Editing a nanobody against an E. coli transferase

The starting design was a 118-residue nanobody, modelled against the probable apo-citrate lyase phosphoribosyl-dephospho-CoA transferase of Escherichia coli. Nobody measured binding: every structure and outcome here is a computed prediction.

Target sequence: MHLLPELASHHAVSIPELLVSRDERQARQHVWLKRHPVPLVSFTVVAPGPIKDSEVTRRIFNHGVTALRALAAKQGWQIQEQAALVSASGPEGMLSIAAPARDLKLATIELEHSHPLGRLWDIDVLTPEGEILSRRDYSLPPRRCLLCEQSAAVCARGKTHQLTDLLNRMEALLNDVDACNVN

Starting design: EVKLVESGGGLVQPGGSLRLSCAASGFTPAGGLIGWYRQTPGKQRDLVADIDDDGNTYYGDSVKGRFTISRDNTKNTVYLQMNSLKPEDTAVYYCAAIIDYGLFERYWGQGTQVTVSS

Backbone model:
């Protein structure tokens, strides 16, 4: 419902497990959109490597939930339902938010861009009809890589960065935020 | 089970066109980076074109302007429209996908032969 406890499984995930979790997420999204005919925010953490659920990814997730709740409050948008859970994909959040879908998408993109942890968040906005809104639909650049200014796809295509560097950067970003008490 | 099945290859005259199809099962193509590589005997597989989860496309220099990649999410299928084919385009074409950007493992189809010859 709210934040995740920080103690994590540290389970190393396989592709079959990830695919099952993605199917289950889609089923949950369908149920929530039927229950609340408003846009749905589906929120995950970008986690390099096979360990998707760790204390680090849970802390990054909890910062994201806090930021999304603050965004809704600032805009006067009612959160009709929310949940937090852990799957093979790691921490996952869902928030049914009574807001215009395009405005919500633009606000979440701005949040991803401006927040120090924003590169580590994967925030999807689904319309009440179930359409996933994309950055490209709004003529916006693709999501940035964790370590550089290139897109995530360019770095994935070229295997540009070592896993240990990605993990160290992720933890460094989190520690900087926690040290500044920006929570 | 992750499967990629190519179809649409064949023999075509120079200047002709072919459309390759890659049917995906066990995952949704819209959720990853999926595209086409090609290989001639004795050479490495070269990236021809791919399309990412947002629909952004990439083309190799030798095919830019002649080939178009597209995705039909309702059919879980990725297409490569190949126009103005040249003998140099003769190769086995492979569909390939990265399902999770954090894991980087590439899955491959079986390949389909494209031959451009008079």
């Amino acid at each position: 419902m709210h934040l995740l406890p920080e103690l994590a499984s540290h389970h190393a995930v396989s592709i079959p497990e990830l695919l099952v979790s993605r199917d289950e997420r889609q089923a949950r999204q369908h149920v929530w959109l039927k229950r609340h005919p408003v846009p749905l925010v589906s929120f995950t953490v970008v986690a390099p490597g096979p360990i998707k659920d760790s204390e680090v990814t849970r802390r990054i997730f909890n910062h994201g939930v806090t930021a999304l709740r603050a965004l809704a409050a600032k805009q006067g948008w009612q959160i009709q339902e929310q949940a937090a859970l852990v799957s093979a994909s790691g921490p996952e959040g869902m928030l049914s938010i009574a807001a215009p879908a395009r405005d919500l998408k633009l606000a979440t993109i701005e949040l991803e861009h401006s927040h120090p942890l924003g590169r580590l968040w994967d925030i999807d906005v689904l319309t009440p009809e179930g359409e996933i809104l994309s950055r490209r639909d709004y003529s916006l650049p693709p999501r940035r890589c964790l370590l550089c200014e290139q897109s995530a796809a360019v770095c994935a295509r070229g295997k540009t960065h070592q896993l240990t560097d990605l993990l160290n950067r992720m933890e460094a970003l989190l520690n900087d935020v926690d040290a500044c008490n920006v929570n | 089970e992750v499967k990629l099945v190519e179809s649409g290859g064949g023999l075509v005259q120079p200047g002709g066109s072919l459309r390759l199809s890659c049917a995906a099962s066990g995952f949704t193509p819209a959720g990853g980076l999926i595209g086409w590589y090609r290989q001639t005997p004795g050479k490495q597989r070269d990236l021809v074109a791919d399309i990412d989860d947002d629909g952004n496309t990439y083309y190799g220099d030798s095919v830019k302007g002649r080939f178009t990649i597209s995705r039909d999410n309702t059919k879980n299928t990725v297409y490569l429209q190949m126009n103005s084919l040249k003998p140099e385009d003769t190769a086995v074409y492979y569909c390939a996908a990265i399902i999770d950007y954090g894991l980087f493992e590439r899955y491959w189809g079986q390949g389909t032969q494209v031959t451009v010859s008079s």

Residues are numbered sequentially along each chain, without an antibody scheme. The binder's third variable loop, CDR3, supplied most of the interface. Its Asp100 formed salt bridges with target Arg22 and Lys52, and its Gly102 made a backbone hydrogen bond with target Gly49. Binder Ile99, Leu103 and Tyr107, with Phe27 from CDR1, covered a hydrophobic helical patch at target Ile15 and Leu19. Elsewhere, target Arg157 paired with Asp50 of CDR2 and lay against binder Leu33, Leu47 and Tyr58.

Each variant was built from, and compared with, the best design so far, called the template.

Variant 1. N56D, in CDR2, left the prediction essentially unchanged. The asparagine had only grazed target Arg136 and Pro142, whereas the aspartate formed a salt bridge with Arg136. Surface charge pairs compete with water, which may be why this one added so little. The edit was not kept.

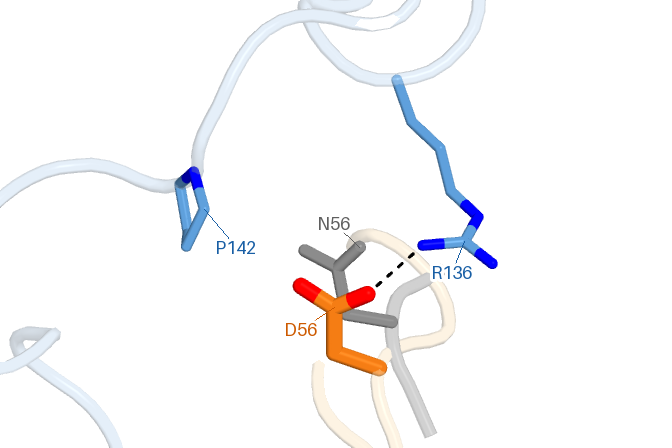
N56D beside target Arg136 and Pro142, with the old side chain in gray, the new one in orange and target residues in blue. Each close-up shows one of several predicted models, with close polar atoms joined by dashes; the text counts only contacts that most of the models share.

Variant 2. D54Y and G55E together came out level with the template and were set aside. Binder Asp54 had hardly reached the target, but the tyrosine lay against Arg136, Pro141 and Pro142 and hydrogen-bonded to the target backbone. Binder Glu55 stayed peripheral. CDR3 lost some packing, perhaps cancelling the benefit.

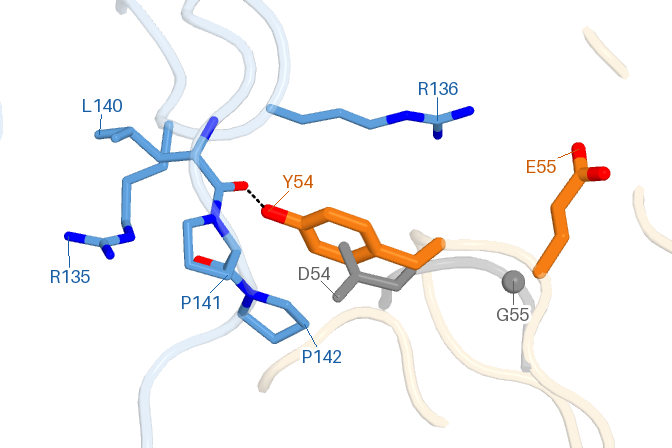
D54Y and G55E near target Arg136, Leu140, Pro141 and Pro142, with the old binder overlaid on the new pose.

Variant 3. I99E with Y101W probably came out behind in the prediction, so the template stayed. Binder Glu99 gained a salt bridge with target Arg22 but gave up the isoleucine's hold on Ile15 and Leu19. The tryptophan left target Ala156 for a surface including Val46, Leu146 and Leu166. The pose shifted, and binder Gly102 lost its backbone bond. Either edit could have been responsible.

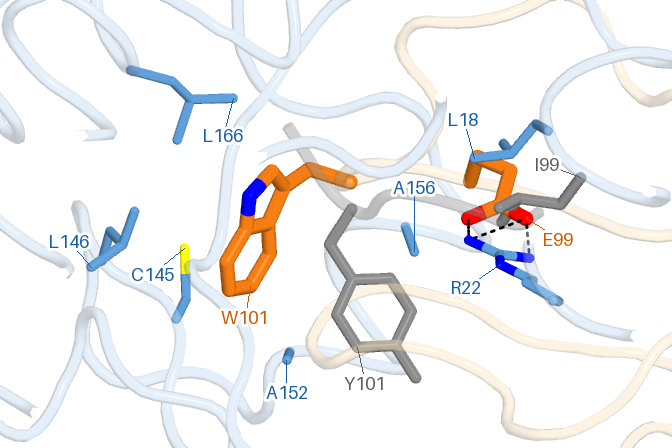
I99E and Y101W near target Leu18, Arg22, Leu146 and Ala156, with the old binder overlaid on the new pose.

Variant 4. D100Y produced a large predicted loss and was rejected. The aspartate had rested against target Leu18 while bridging Arg22 and Lys52. With a bulky, neutral tyrosine there, the binder could not be placed reliably, suggesting that the negative charge anchored the loop.

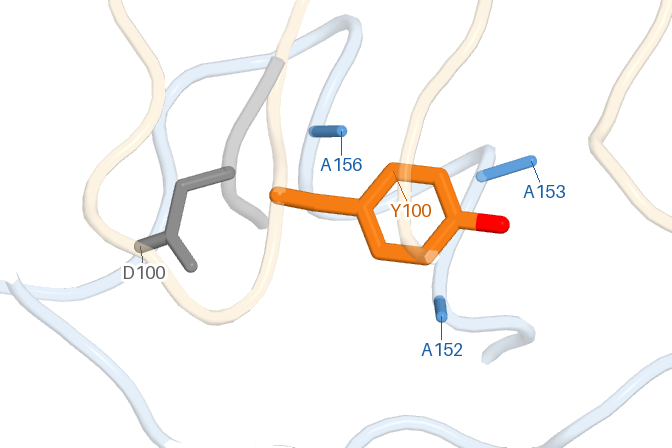
D100Y with target Ala152, Ala153 and Ala156, with the old binder overlaid on the new pose.

Variant 5. F104G made no appreciable difference to predicted binding, and the template stood. The ring had leaned on target Ala156 and Lys159, while glycine merely brushed Lys159. Other contacts rearranged, with binder Tyr101 picking up target Ala153, so the ring appeared dispensable.

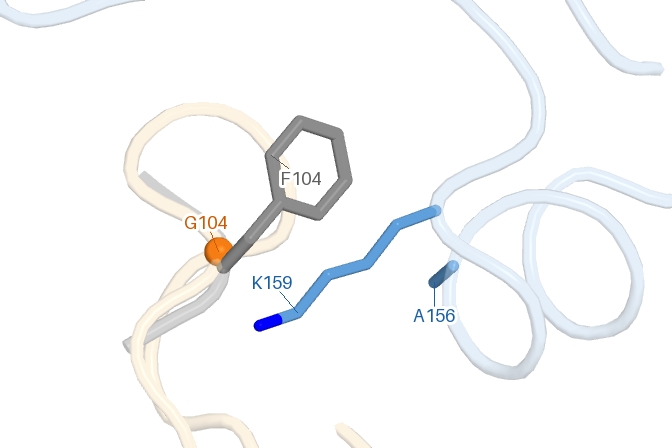
F104G beside target Ala156 and Lys159.

Variant 6. The combination of G31Y, L33G and D54E was predicted to diminish binding and was dropped. The tyrosine reached target Val46 and Arg143, and the glutamate met Ser134 and Arg135. Target Arg157 gained hydrogen bonds but lost its packing against binder Leu33 and Tyr58, and binder Phe27 left target Leu19. Those losses may have outweighed the additions, though no single edit can be blamed.

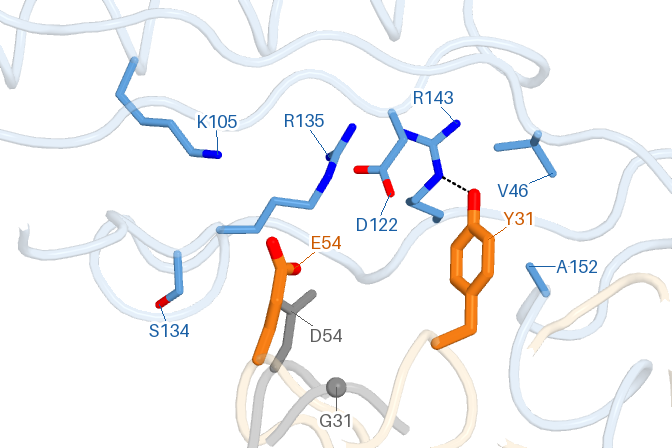
G31Y and D54E among target Val46, Ser134, Arg135 and Arg143.

Variant 7. N56W and I98Y came out slightly behind in the prediction and were not kept. The tryptophan spread across target Arg136 and Leu140 through Pro142, a region the asparagine had scarcely met. The tyrosine preserved the isoleucine's contact with target Ala156 and hydrogen-bonded to the backbone there and at Arg157. Binder Arg106 lost its own bond to that backbone, so the new contacts may partly have displaced old ones.

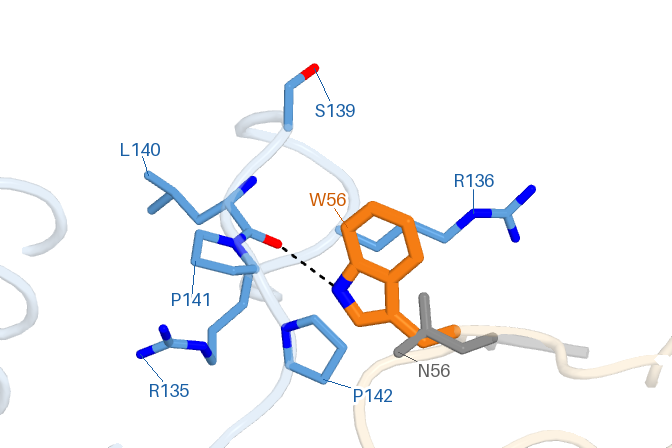
N56W near target Arg136, Leu140, Pro141 and Pro142.

Variant 8. Pairing G102L with F104W gave a predicted loss, leaving the template in place. The leucine kept the backbone bond to target Gly49 and added contact with Val46 through Pro48. The tryptophan exchanged target Ala156 for Leu163 and Leu166. However, binder Phe27 and Ile99 lost touch with target Leu19 and Ile15, respectively. The added bulk may have eased the binder off that helix.

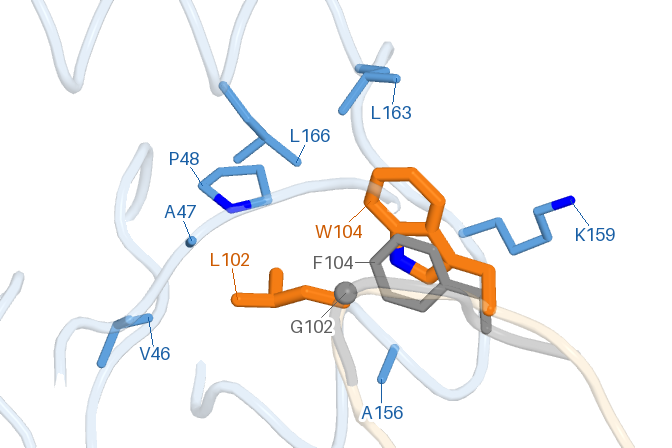
G102L and F104W among target Val46, Pro48, Lys159, Leu163 and Leu166.

Variant 9. L33G plus R106E finished about even with the template and did not replace it. Both original residues had contacted target Arg157. Now the binder sat differently, with the glycine near target Ile15 and the glutamate paired with Arg22. The result therefore said little about either edit in the original pose.

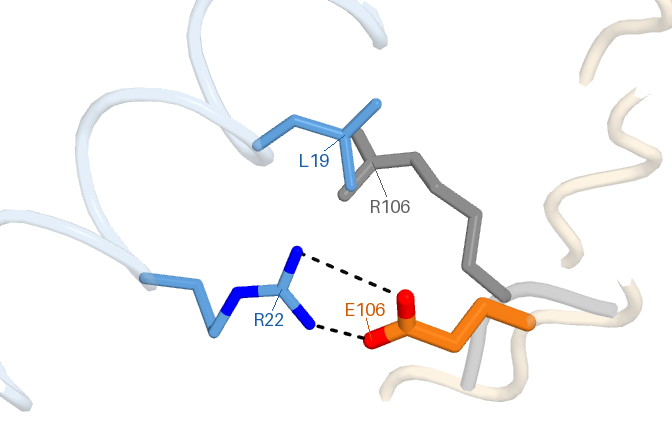
R106E near target Leu19 and Arg22, with the old binder overlaid on the new pose.

Variant 10. T28R, L103I and F104G were together predicted to boost binding, and this variant became the template. Binder Thr28 had lacked a consistent partner, but arginine formed a salt bridge with target Asp23 and a hydrogen bond with Gln26. The isoleucine retained the leucine's contacts with target Ile15 and Pro50, while the glycine again shed the ring's packing. Since F104G alone had been neutral, the arginine's reach along the helix is a plausible explanation, although that edit was never isolated.

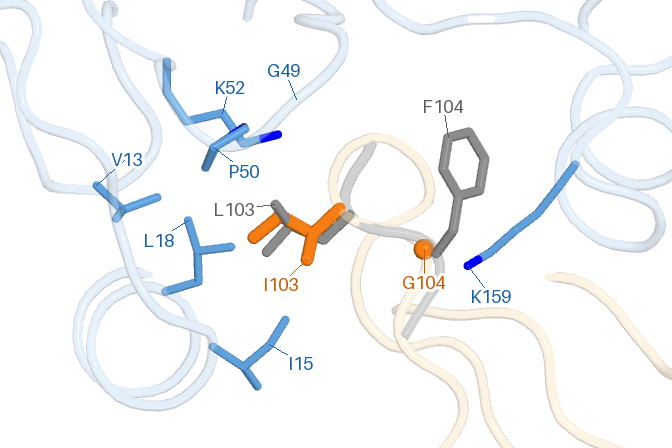
L103I and F104G near target Ile15, Gly49, Pro50 and Lys159.

Variant 11. With G31W, N56G and Y58W, the prediction held steady, as did the template. Binder Trp31 covered target Leu19, Arg22 and Asp23, replacing the glycine's backbone bond to Arg22. Binder Gly56 largely let go of target Arg136, and Trp58 met target Arg157 as the tyrosine had. Reduced CDR3 contact with target Ile15 and Leu19 may have offset the new packing.

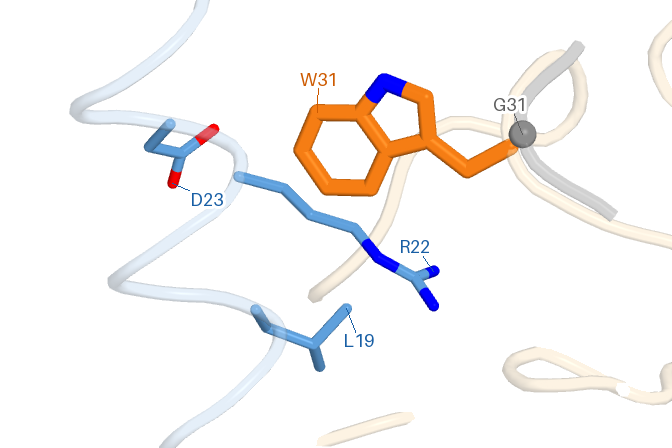
G31W beside target Leu19, Arg22 and Asp23.

Variant 12. D54E alone brought a slight predicted gain and was carried forward. The aspartate had only skimmed target Ser134 through Arg136. Glutamate, with the same charge and one more carbon, settled against Arg135, so the extra reach may have helped.

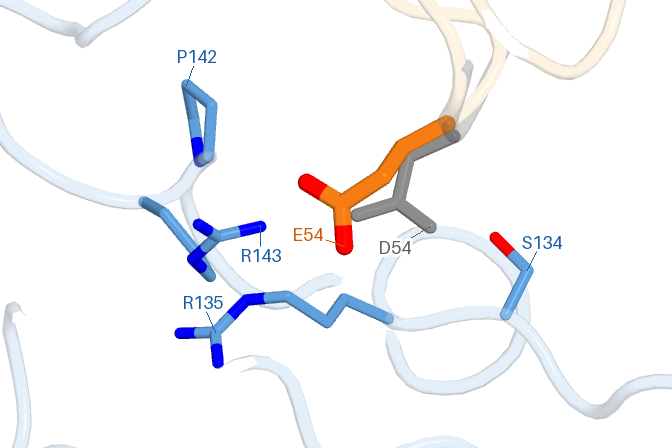
D54E near target Ser134, Arg135, Pro142 and Arg143.

Variant 13. E54D, reversing the previous edit, and R106E came out slightly ahead in the prediction, giving a new template. Binder Asp54 withdrew from target Arg135. Binder Glu106 lacked the arginine's bond to the backbone of target Arg157 and sat only loosely near Arg157 and Lys159. These contacts do not explain the gain, though a negative charge may suit that basic neighbourhood better than a positive one.

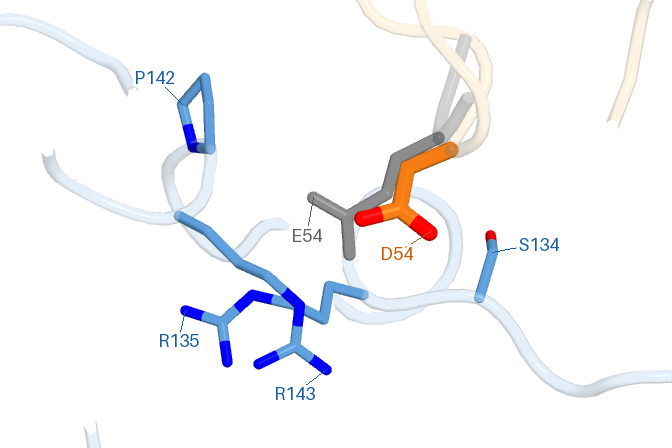
E54D near target Ser134, Arg135, Pro142 and Arg143.

Variant 14. D100E and Y107L fell far behind in the prediction and were discarded. The glutamate preserved the salt bridges with target Arg22 and Lys52, but the leucine lost the tyrosine's contact with Ile15. Binder Phe27 and Arg28 also came away from the helix. The longer acid may have displaced the binder, or the missing ring may have mattered; this variant could not separate the two.

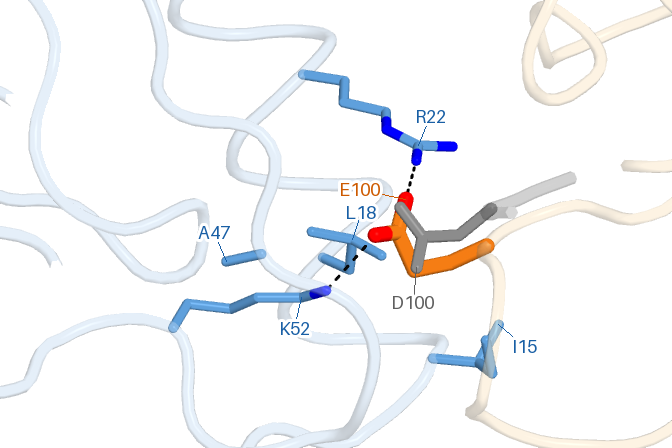
D100E among target Ile15, Leu18, Arg22, Ala47 and Lys52.

The best design overall was variant 13, carrying T28R, L103I, F104G and R106E. It came out far ahead of the start in the prediction, with moderate confidence in the modelled interface.

Final design: EVKLVESGGGLVQPGGSLRLSCAASGFRPAGGLIGWYRQTPGKQRDLVADIDDDGNTYYGDSVKGRFTISRDNTKNTVYLQMNSLKPEDTAVYYCAAIIDYGIGEEYWGQGTQVTVSS

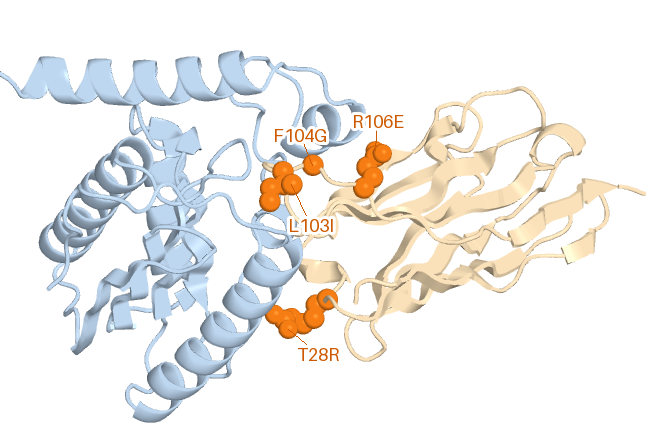
The whole final complex, with the target in pale blue, the binder in pale orange and side chains that differ from the start as orange spheres.

Against this target, the predictions favor an aspartate at binder position 100, pairing with target Arg22 and Lys52. Around it, they favor hydrophobic side chains at binder positions 27, 99, 103 and 107 to cover target Ile15 and Leu19, and probably an arginine at 28 to reach target Asp23 and Gln26. The best model also kept binder Asp50 paired with target Arg157 and binder Gly102 bonded to target Gly49. Binder position 104 needed no side chain, and glutamate at 106 seemed mildly helpful.

The predictions argue against a bulky neutral residue at position 100 and against combinations that loosen the hold on the target helix, even when the central salt bridges survive. Variants that introduced large aromatic residues often made new contacts, but none came out ahead.